Mutational analysis of a minibinder against an OmpR/PhoB-type domain

The target is an OmpR/PhoB-type domain-containing protein from Xanthomonadaceae.

Target sequence: MREQQEPIYRFDDVEVRARPIGVRRGDRMIGVEPKAHAVLLQLLSHAGEAMERERLLDTVWGHRHVTPSVLNRIVAQLRRALGDDASNPRYIQTLHGRGYRFMVQPERDAGHDGAGGHLSDGSGSDGHDADGHAAERH

Starting binder sequence: SMLQEEIALYRKYLPPEEKNAQIVLDMLAKASKEKNPDIKAIRSRFKRAKGIDPDMRAAIKGLIELLEKQ

Predicted complex (target, then binder):
């Protein structure tokens, strides 16, 4: 099981989880393609940081030869899923000639409640989830 | 082909209300199966298409360039 390594991101009325693939806005789940979801998670985990096009392409597609325009399509899809507007963005800022930045700081929660799970991600967490439950999780 | 697969992905995740983008992608899908596609017609329709997200516009431009290379 891998649920304890799957953070939940929350901002405004939006919730994004590692699973399922998609964006929850209020009461609705809005589907996006798997690569769009992966890019969104990268942007959220580095909110406020300038994410270079090459870095996003390498992380999500690996070091394969993909046309850089695929990232443009993915970002357009994400803006629509978030209700964002490229000309007056609230969430995804274009950094011309560089890449993209996620403009709000999401709350990051552990992706698992206390029912037999634990919130042990000892690195990268803003706070730390000290959990005395040493899981026999498998 | 890679071009045909990319066009299919663009179309699959494009909402139907994005009518101008849909029209251009449909032209690209048809053209990707032709020996001598009318790229000029596609560029003309693309130039007239309004209301397309700037990133989607850049993405479609990339597809047109791929078509020109085949």
């Amino acid at each position: 099981m891998r649920e304890q390594q799957e953070p939940i991101y929350r901002f405004d009325d939006v919730e994004v989880r590692a699973r399922p693939i998609g964006v929850r806005r209020g009461d609705r789940m809005i589907g996006v393609e798997p690569k769009a979801h992966a890019v969104l998670l990268q942007l959220l985990s580095h909110a406020g940081e300038a994410m270079e096009r090459e870095r996003l392409l390498d992380t999500v597609w690996g070091h394969r030869h993909v046309t850089p325009s695929v990232l443009n399509r993915i970002v357009a899809q994400l803006r629509r899923a978030l209700g964002d507007d490229a000309s007056n963005p609230r969430y995804i800022q274009t950094l011309h000639g560089r890449g993209y930045r996620f403009m709000v700081q999401p709350e990051r929660d552990a992706g698992h409640d206390g029912a037999g799970g634990h919130l042990s991600d000892g690195s990268g967490s803003d706070g730390h989830d000290a959990d005395g439950h040493a899981a026999e999780r498998h | 082909s890679m071009l045909q697969e990319e066009i299919a992905l663009y179309r699959k995740y494009l909402p139907p209300e994005e009518k101008n983008a849909q029209i251009v992608l449909d032209m690209l899908a048809k053209a990707s199966k032709e020996k001598n596609p009318d790229i000029k017609a596609i560029r003309s329709r693309f130039k007239r298409a309004k209301g397309i997200d700037p990133d989607m516009r850049a993405a479609i431009k990339g597809l047109i360039e791929l078509l020109e290379k085949q």

All structures and binding outcomes described here are computational predictions, not measurements.

The first variant carries the binder mutations Y13N, P54V and D55S, and is predicted to weaken binding greatly. In the parent sequence, Y13 lies against target V32, E33 and Q77, and P54 against target A86. D55 hydrogen bonds to target N72 and Y100 and forms a salt bridge with R79. Serine is shorter and uncharged, and asparagine lacks the aromatic ring, so both patches probably suffer. The variant cannot be placed reliably on the target.

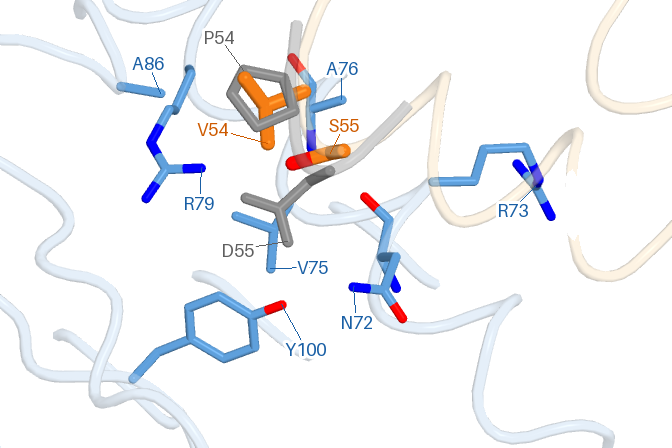
D55S and P54V overlaid on the parent pose, with old side chains gray, new ones orange, and target residues, including N72, R79, A86 and Y100, blue. Dashes in these pictures mark polar contacts in a single prediction; the text counts only contacts that most of the models share.

The combination E17D, D53W, D55V and A58S is predicted to be strongly deleterious, and no dependable binding mode emerges. Valine cannot reproduce the polar bonds of D55, while tryptophan puts a large ring where D53 meets target A76. Either could explain the loss, although A58, beside target N72, also changes.

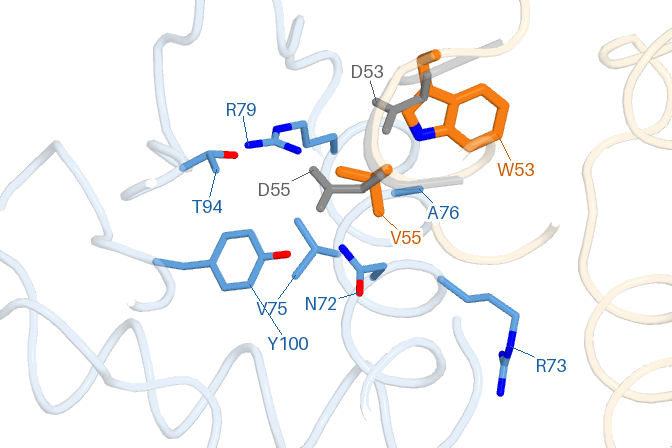
D55V and D53W overlaid on the parent pose, near target N72, A76, R79 and Y100.

With S1N, Y13F, R48E and A59V, the design is expected to be a much weaker binder. Its placement is uncertain, so only the parent's contacts offer clues. Binder S1 and R48 have no steady contact with the target. Y13F removes a hydroxyl, and A59V adds a branched side chain where a single methyl group fits against target N72 and R73, possibly crowding them.

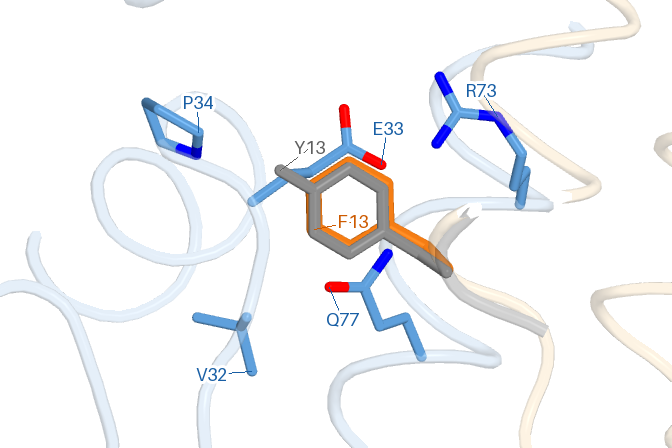
Y13F overlaid on the parent pose, near target V32, E33 and Q77.

Together, E17R, D53T and P54A are predicted to weaken binding sharply. Binder position 17 stays out of steady contact, but T53 loses the aspartate's contact with target A76, and A54 loses the proline's contact with target A86. Aspartate followed by proline often helps start a helix, so the original pair may also shape the beginning of binder helix 4, which holds D55.

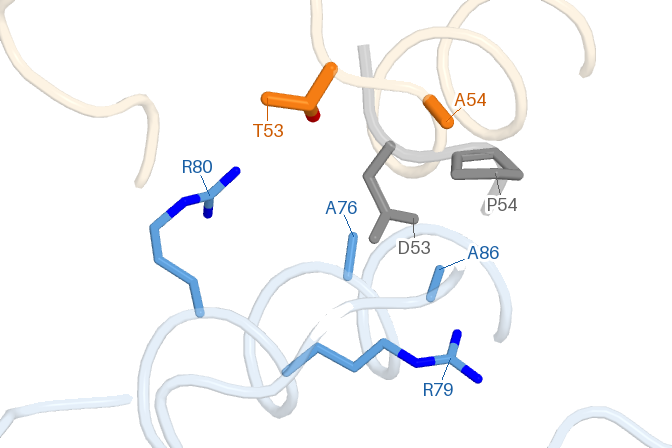
D53T and P54A, with target A76, R79, R80 and A86.

A variant with E18D, D55T, M56R and A59T is predicted to be highly deleterious and has no well-defined pose. Threonine cannot replace the salt bridge from D55 to target R79. M56R also brings a positive charge to a position touching target A76, on a helix already rich in arginine, where repulsion is plausible.

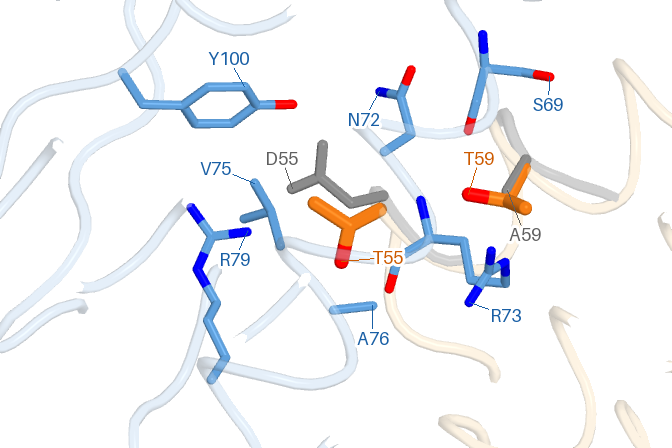
D55T and A59T overlaid on the parent pose, near target N72, R73, R79 and Y100.

Introducing Y13L, E17D, M56W and A59N is expected to give a far weaker binder. Leucine replaces the flat ring that rests on target V32, E33 and Q77, while binder positions 56 and 59 both grow where they face the target helix. Lost surface and added crowding are reasonable suspects, but the modelled complex is too uncertain to distinguish them.

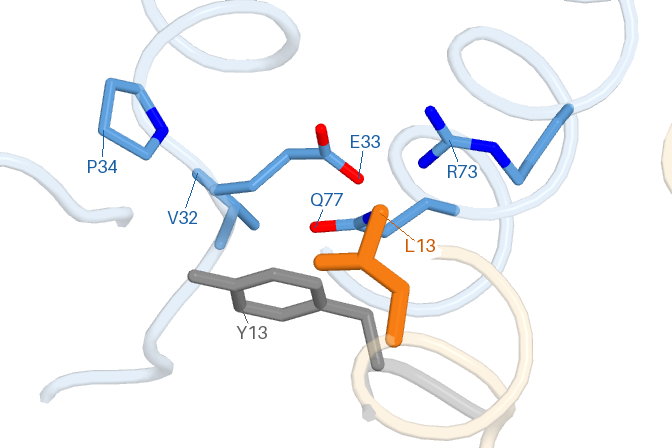
Y13L overlaid on the parent pose, near target V32, E33 and Q77.

The mutations E6K, Y10R, Y13F and M56A are predicted to weaken binding severely, leaving no reliable pose. In the parent, E6 only grazes target T67, and Y10 lies against target R73. Making both binder positions positive may repel that arginine, and M56A removes most of the side chain that meets target A76.

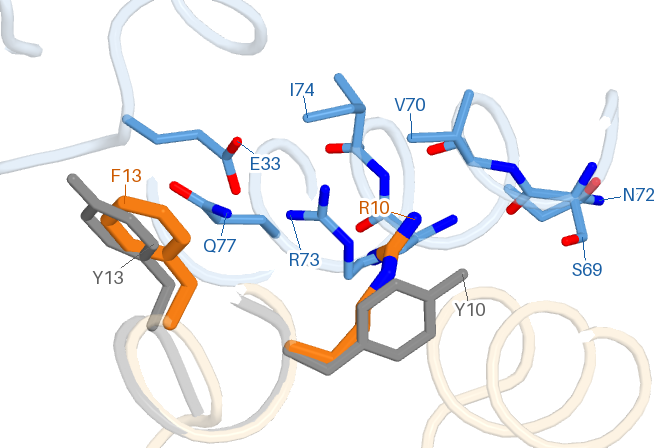
Y13F and Y10R overlaid on the parent pose, near target E33, R73 and Q77.

Combining Y13I, A59T and E68K is predicted to be strongly deleterious. Binder E68 makes no steady target contact, so suspicion falls on the other two mutations. Isoleucine may cover target V32, E33 and Q77 less well than a ring, and threonine may be too bulky beside target N72 and R73. No trustworthy pose is available to check this.

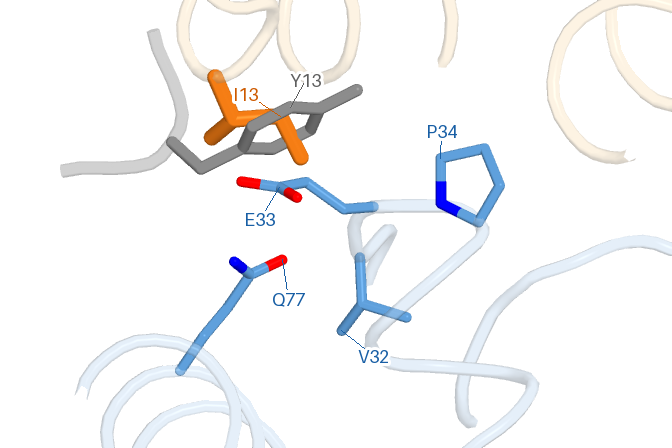
Y13I, with target V32, E33, P34 and Q77.

The mutations Y10M, P15K, E18D and M56Q are predicted to strengthen binding. The flexible M10 keeps the tyrosine's contact with target R73, K15 still touches target R80, and the shorter D18 retains the salt bridge to that arginine. Q56 exchanges the methionine's contact with target A76 for packing and a hydrogen bond with R80, and binder L9 gains a contact with target E33. An additional polar partner for R80 may help, but no mutation is tested alone. This variant becomes the parent sequence.

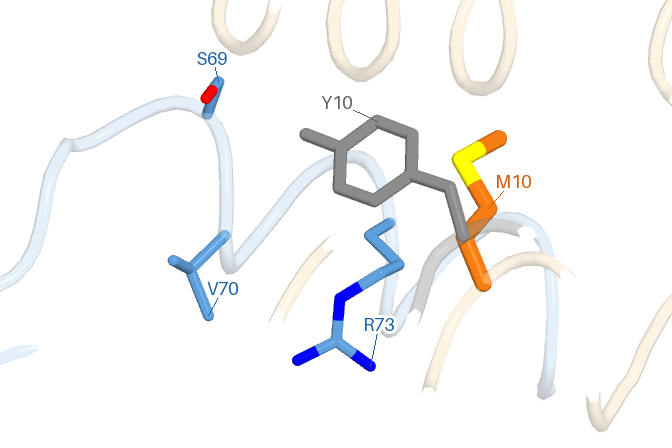
Y10M, with target S69, V70 and R73.

Adding M2Y, K12G, K15H and P16I is predicted to weaken binding. Y2 settles against target T67, which methionine only brushed, H15 stays on target R80, and binder L14 gains contacts with target A76 and Q77. However, the unmutated D55 loses its hydrogen bonds to target N72 and Y100 and its contact with V75. Binder positions 12 and 16 make no steady contact, but adding glycine and removing proline could shift the backbone. The parent sequence is retained.

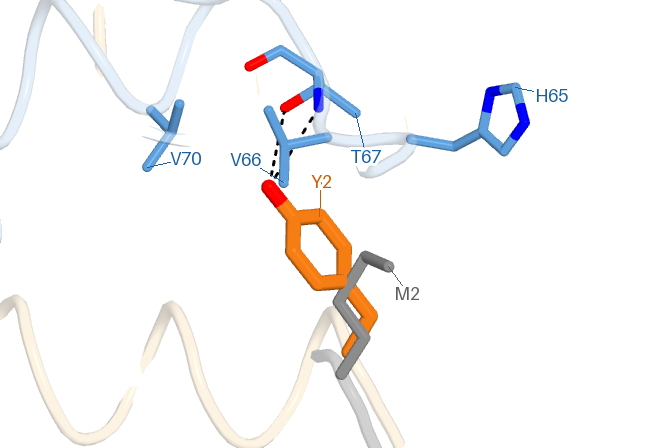
M2Y, with target H65, V66, T67 and V70.

The variant bearing S1N, Y13F, D53E and A59T is expected to be a much weaker binder, and its position on the target is unresolved. In the current parent, D53 forms a salt bridge with target R80 and touches A86. Glutamate keeps the charge but extends its reach, which may spoil that geometry. A59T again adds bulk against target N72 and R73.

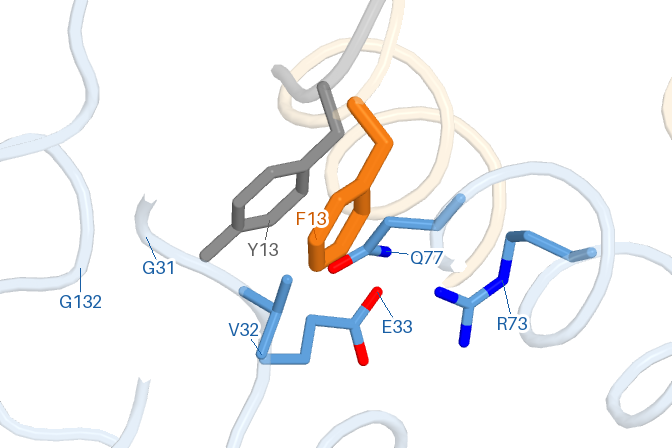
Y13F overlaid on the parent pose, near target V32, E33, R73 and Q77.

Together, M2E, Y13F and S32A are predicted to be highly deleterious. E2 gains a hydrogen bond to the backbone of target T67, and binder position 32 stays out of contact. F13 keeps target Q77 but loses V32 and E33. Binder L9 also leaves target E33, and D55 loses its hydrogen bond to target N72 and its contact with V75. The new peripheral bond apparently cannot offset these losses.

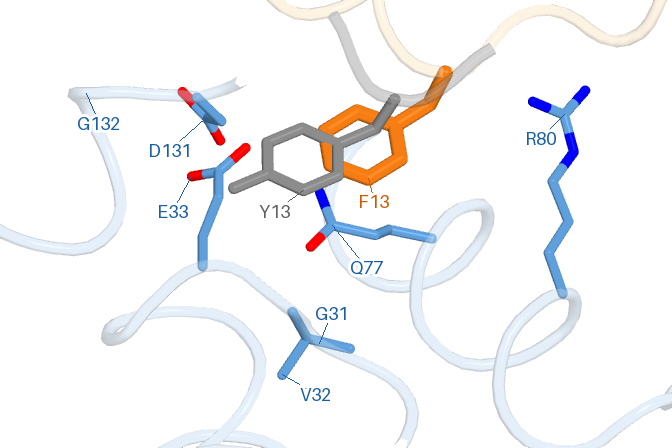
Y13F, with target V32, E33, Q77 and R80.

With Y13F, A21V and A58K, the design is expected to be a stronger binder. Here F13 preserves the ring's contacts with target V32, E33 and Q77, so the hydroxyl appears dispensable in this background. K58 lies against target N72 as alanine did, and binder L14 now meets target A76 and Q77 and makes a backbone hydrogen bond to R80. V21 has no steady target contact, though it might adjust the binder's own packing. Since Y13F also occurs in unfavorable variants, the accompanying mutations evidently matter. All three are carried into the parent sequence.

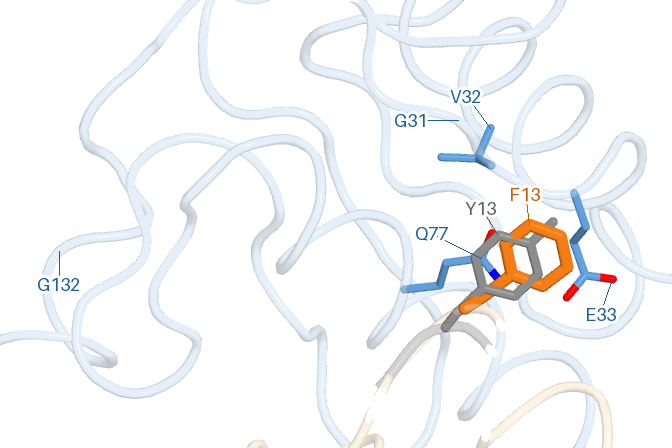
Y13F, with target G31, V32, E33 and Q77.

Introducing E6P, D55E and Q56S is predicted to weaken binding greatly, and yields no credible pose. In this parent, E6 forms a salt bridge with target R73, which proline would remove while probably distorting binder helix 1. D55 now hydrogen bonds to target T94 as well as N72 and Y100, an arrangement that the longer glutamate may not fit. Q56 by now only skims target N72 and A76.

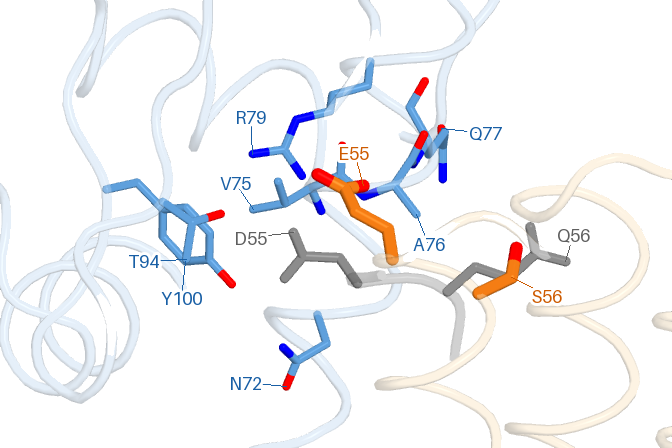
D55E and Q56S overlaid on the parent pose, near target N72, R79, T94 and Y100.

The combination F13T, D55L and K58Y is predicted to be severely deleterious. Leucine resembles aspartate in shape, but its side chain can neither hydrogen bond nor pair with target R79. Threonine removes the ring from target V32, E33 and Q77, while tyrosine adds one beside target N72. With no settled pose, these effects cannot be separated.

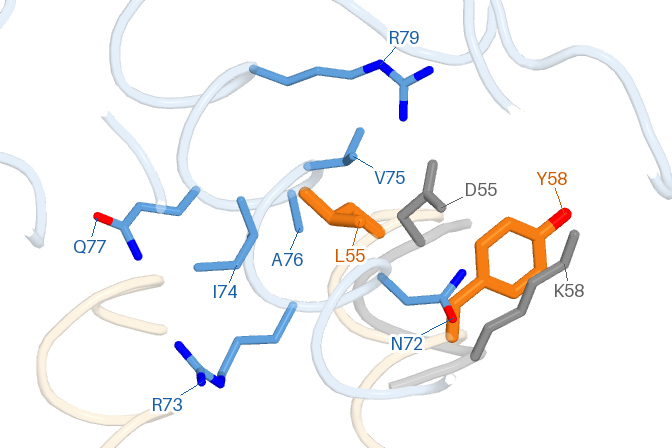
D55L and K58Y overlaid on the parent pose, near target N72, V75, A76 and R79.

A variant with M10Y, R57G, K58E and A59I is expected to be a far weaker binder. Y10 and E58 hardly reach target R73 and N72, respectively, whereas I59 still touches both. Binder D53 loses target A76 and its salt bridge with R79, and ends up near the like-charged target D85. P54 leaves target A86 as D55 moves against R79 and A86. This suggests that binder helix 4 shifts, perhaps pushed by isoleucine or loosened by glycine at position 57, which makes no steady target contact.

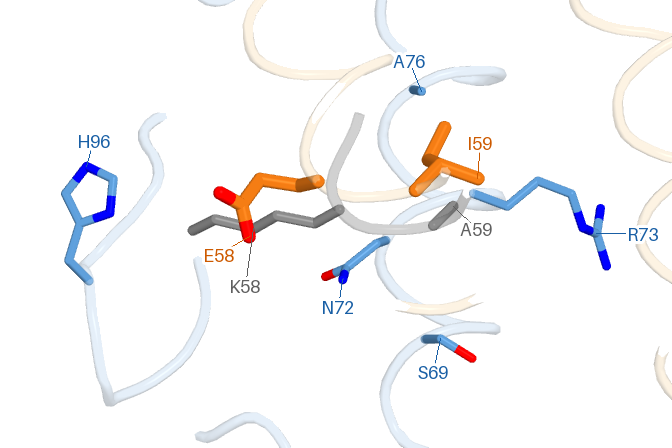
A59I and K58E, with target S69, N72, R73 and A76.

The mutations L14W, K58Q, A59E and G62Q are predicted to weaken binding sharply, and the complex is poorly defined. In the parent, L14 fits against target A76 and Q77, K58 and A59 against target N72, and G62 just reaches target S69. Enlarging binder positions 14, 59 and 62 may hold the surfaces apart, even though glutamate's charge would suit target R73.

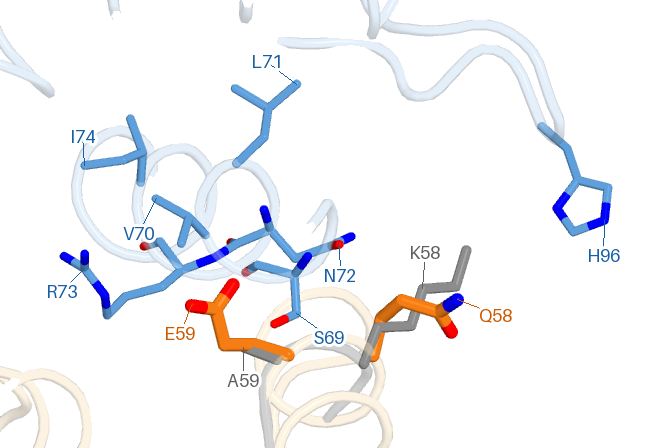
A59E and K58Q overlaid on the parent pose, near target S69, N72 and R73.

Combining E6Q, Q56K and K58Y is predicted to be strongly deleterious, with no convincing placement on the target. E6Q removes the charge that pairs with target R73, and Q56K adds a positive charge facing the same arginine-rich helix. Poorer charge complementarity is a possible cause, as is the bulk of tyrosine beside target N72.

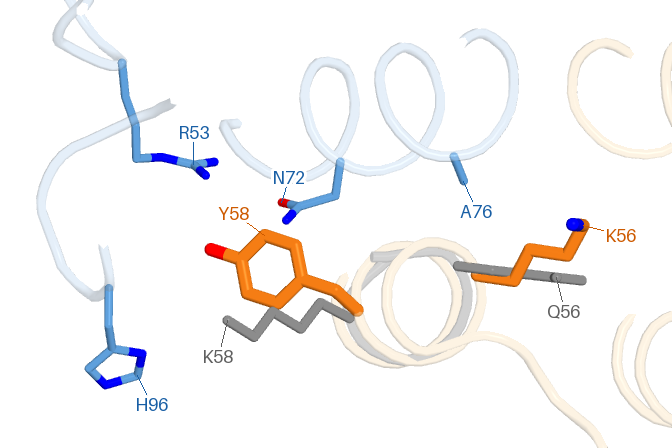
K58Y and Q56K overlaid on the parent pose, near target N72, A76 and H96.

With L9G, D53Y, P54R and Q56M, the design is expected to be a much weaker binder. Glycine removes the side chain that lies against target E33 and R73, tyrosine forfeits the salt bridge from D53 to target R79, and arginine replaces the compact proline beside target A86. The variant has no reliable pose, and any of these losses could contribute.

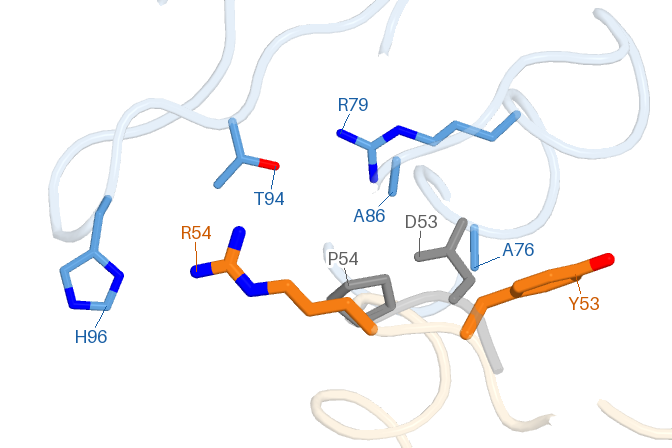
D53Y and P54R overlaid on the parent pose, near target A76, R79 and A86.

The best design overall therefore carries Y10M, Y13F, P15K, E18D, A21V, M56Q and A58K. Its interface is modelled with confidence, and it is expected to be a much stronger binder than the starting design.

Final binder sequence: SMLQEEIALMRKFLKPEDKNVQIVLDMLAKASKEKNPDIKAIRSRFKRAKGIDPDQRKAIKGLIELLEKQ

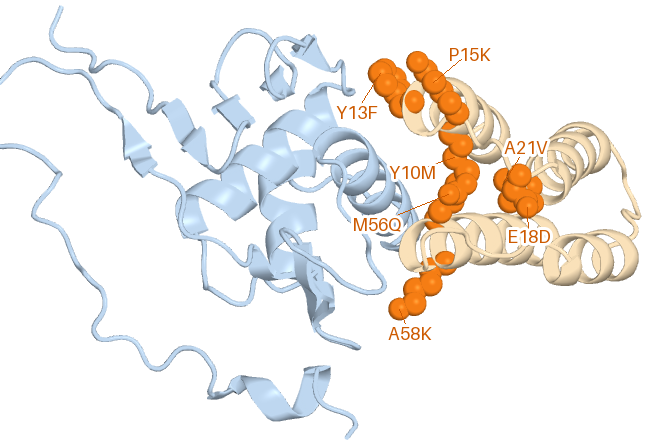
The whole final complex, with the target pale blue, the binder pale orange, and side chains that differ from the start as orange spheres.

The predictions favor a binder that fits closely along the target helix from N72 to R80 and offers acidic partners to its arginines. Binder D55 appears central, bonding to target N72, T94, Y100 and R79. Binder D53 also pairs with target R79, E6 pairs with target R73, and P54 rests against target A86. Nonpolar side chains on binder helix 1 supply much of the remaining fit: L9 and M10 against target R73, L14 against target A76 and Q77, and an aromatic ring at position 13 over target V32, E33 and Q77. Facing target N72, binder position 58 accommodates lysine, while position 59 appears to need a residue as small as alanine.

The predictions disfavor variants that replace binder D53 or D55, even with glutamate, remove P54, enlarge A59, or lose the ring at position 13. Positive charge at binder positions 6, 10 and 56 also looks best avoided, although K15 is tolerated near target R80. Because every variant changes several residues at once, these preferences are inferences from patterns across variants.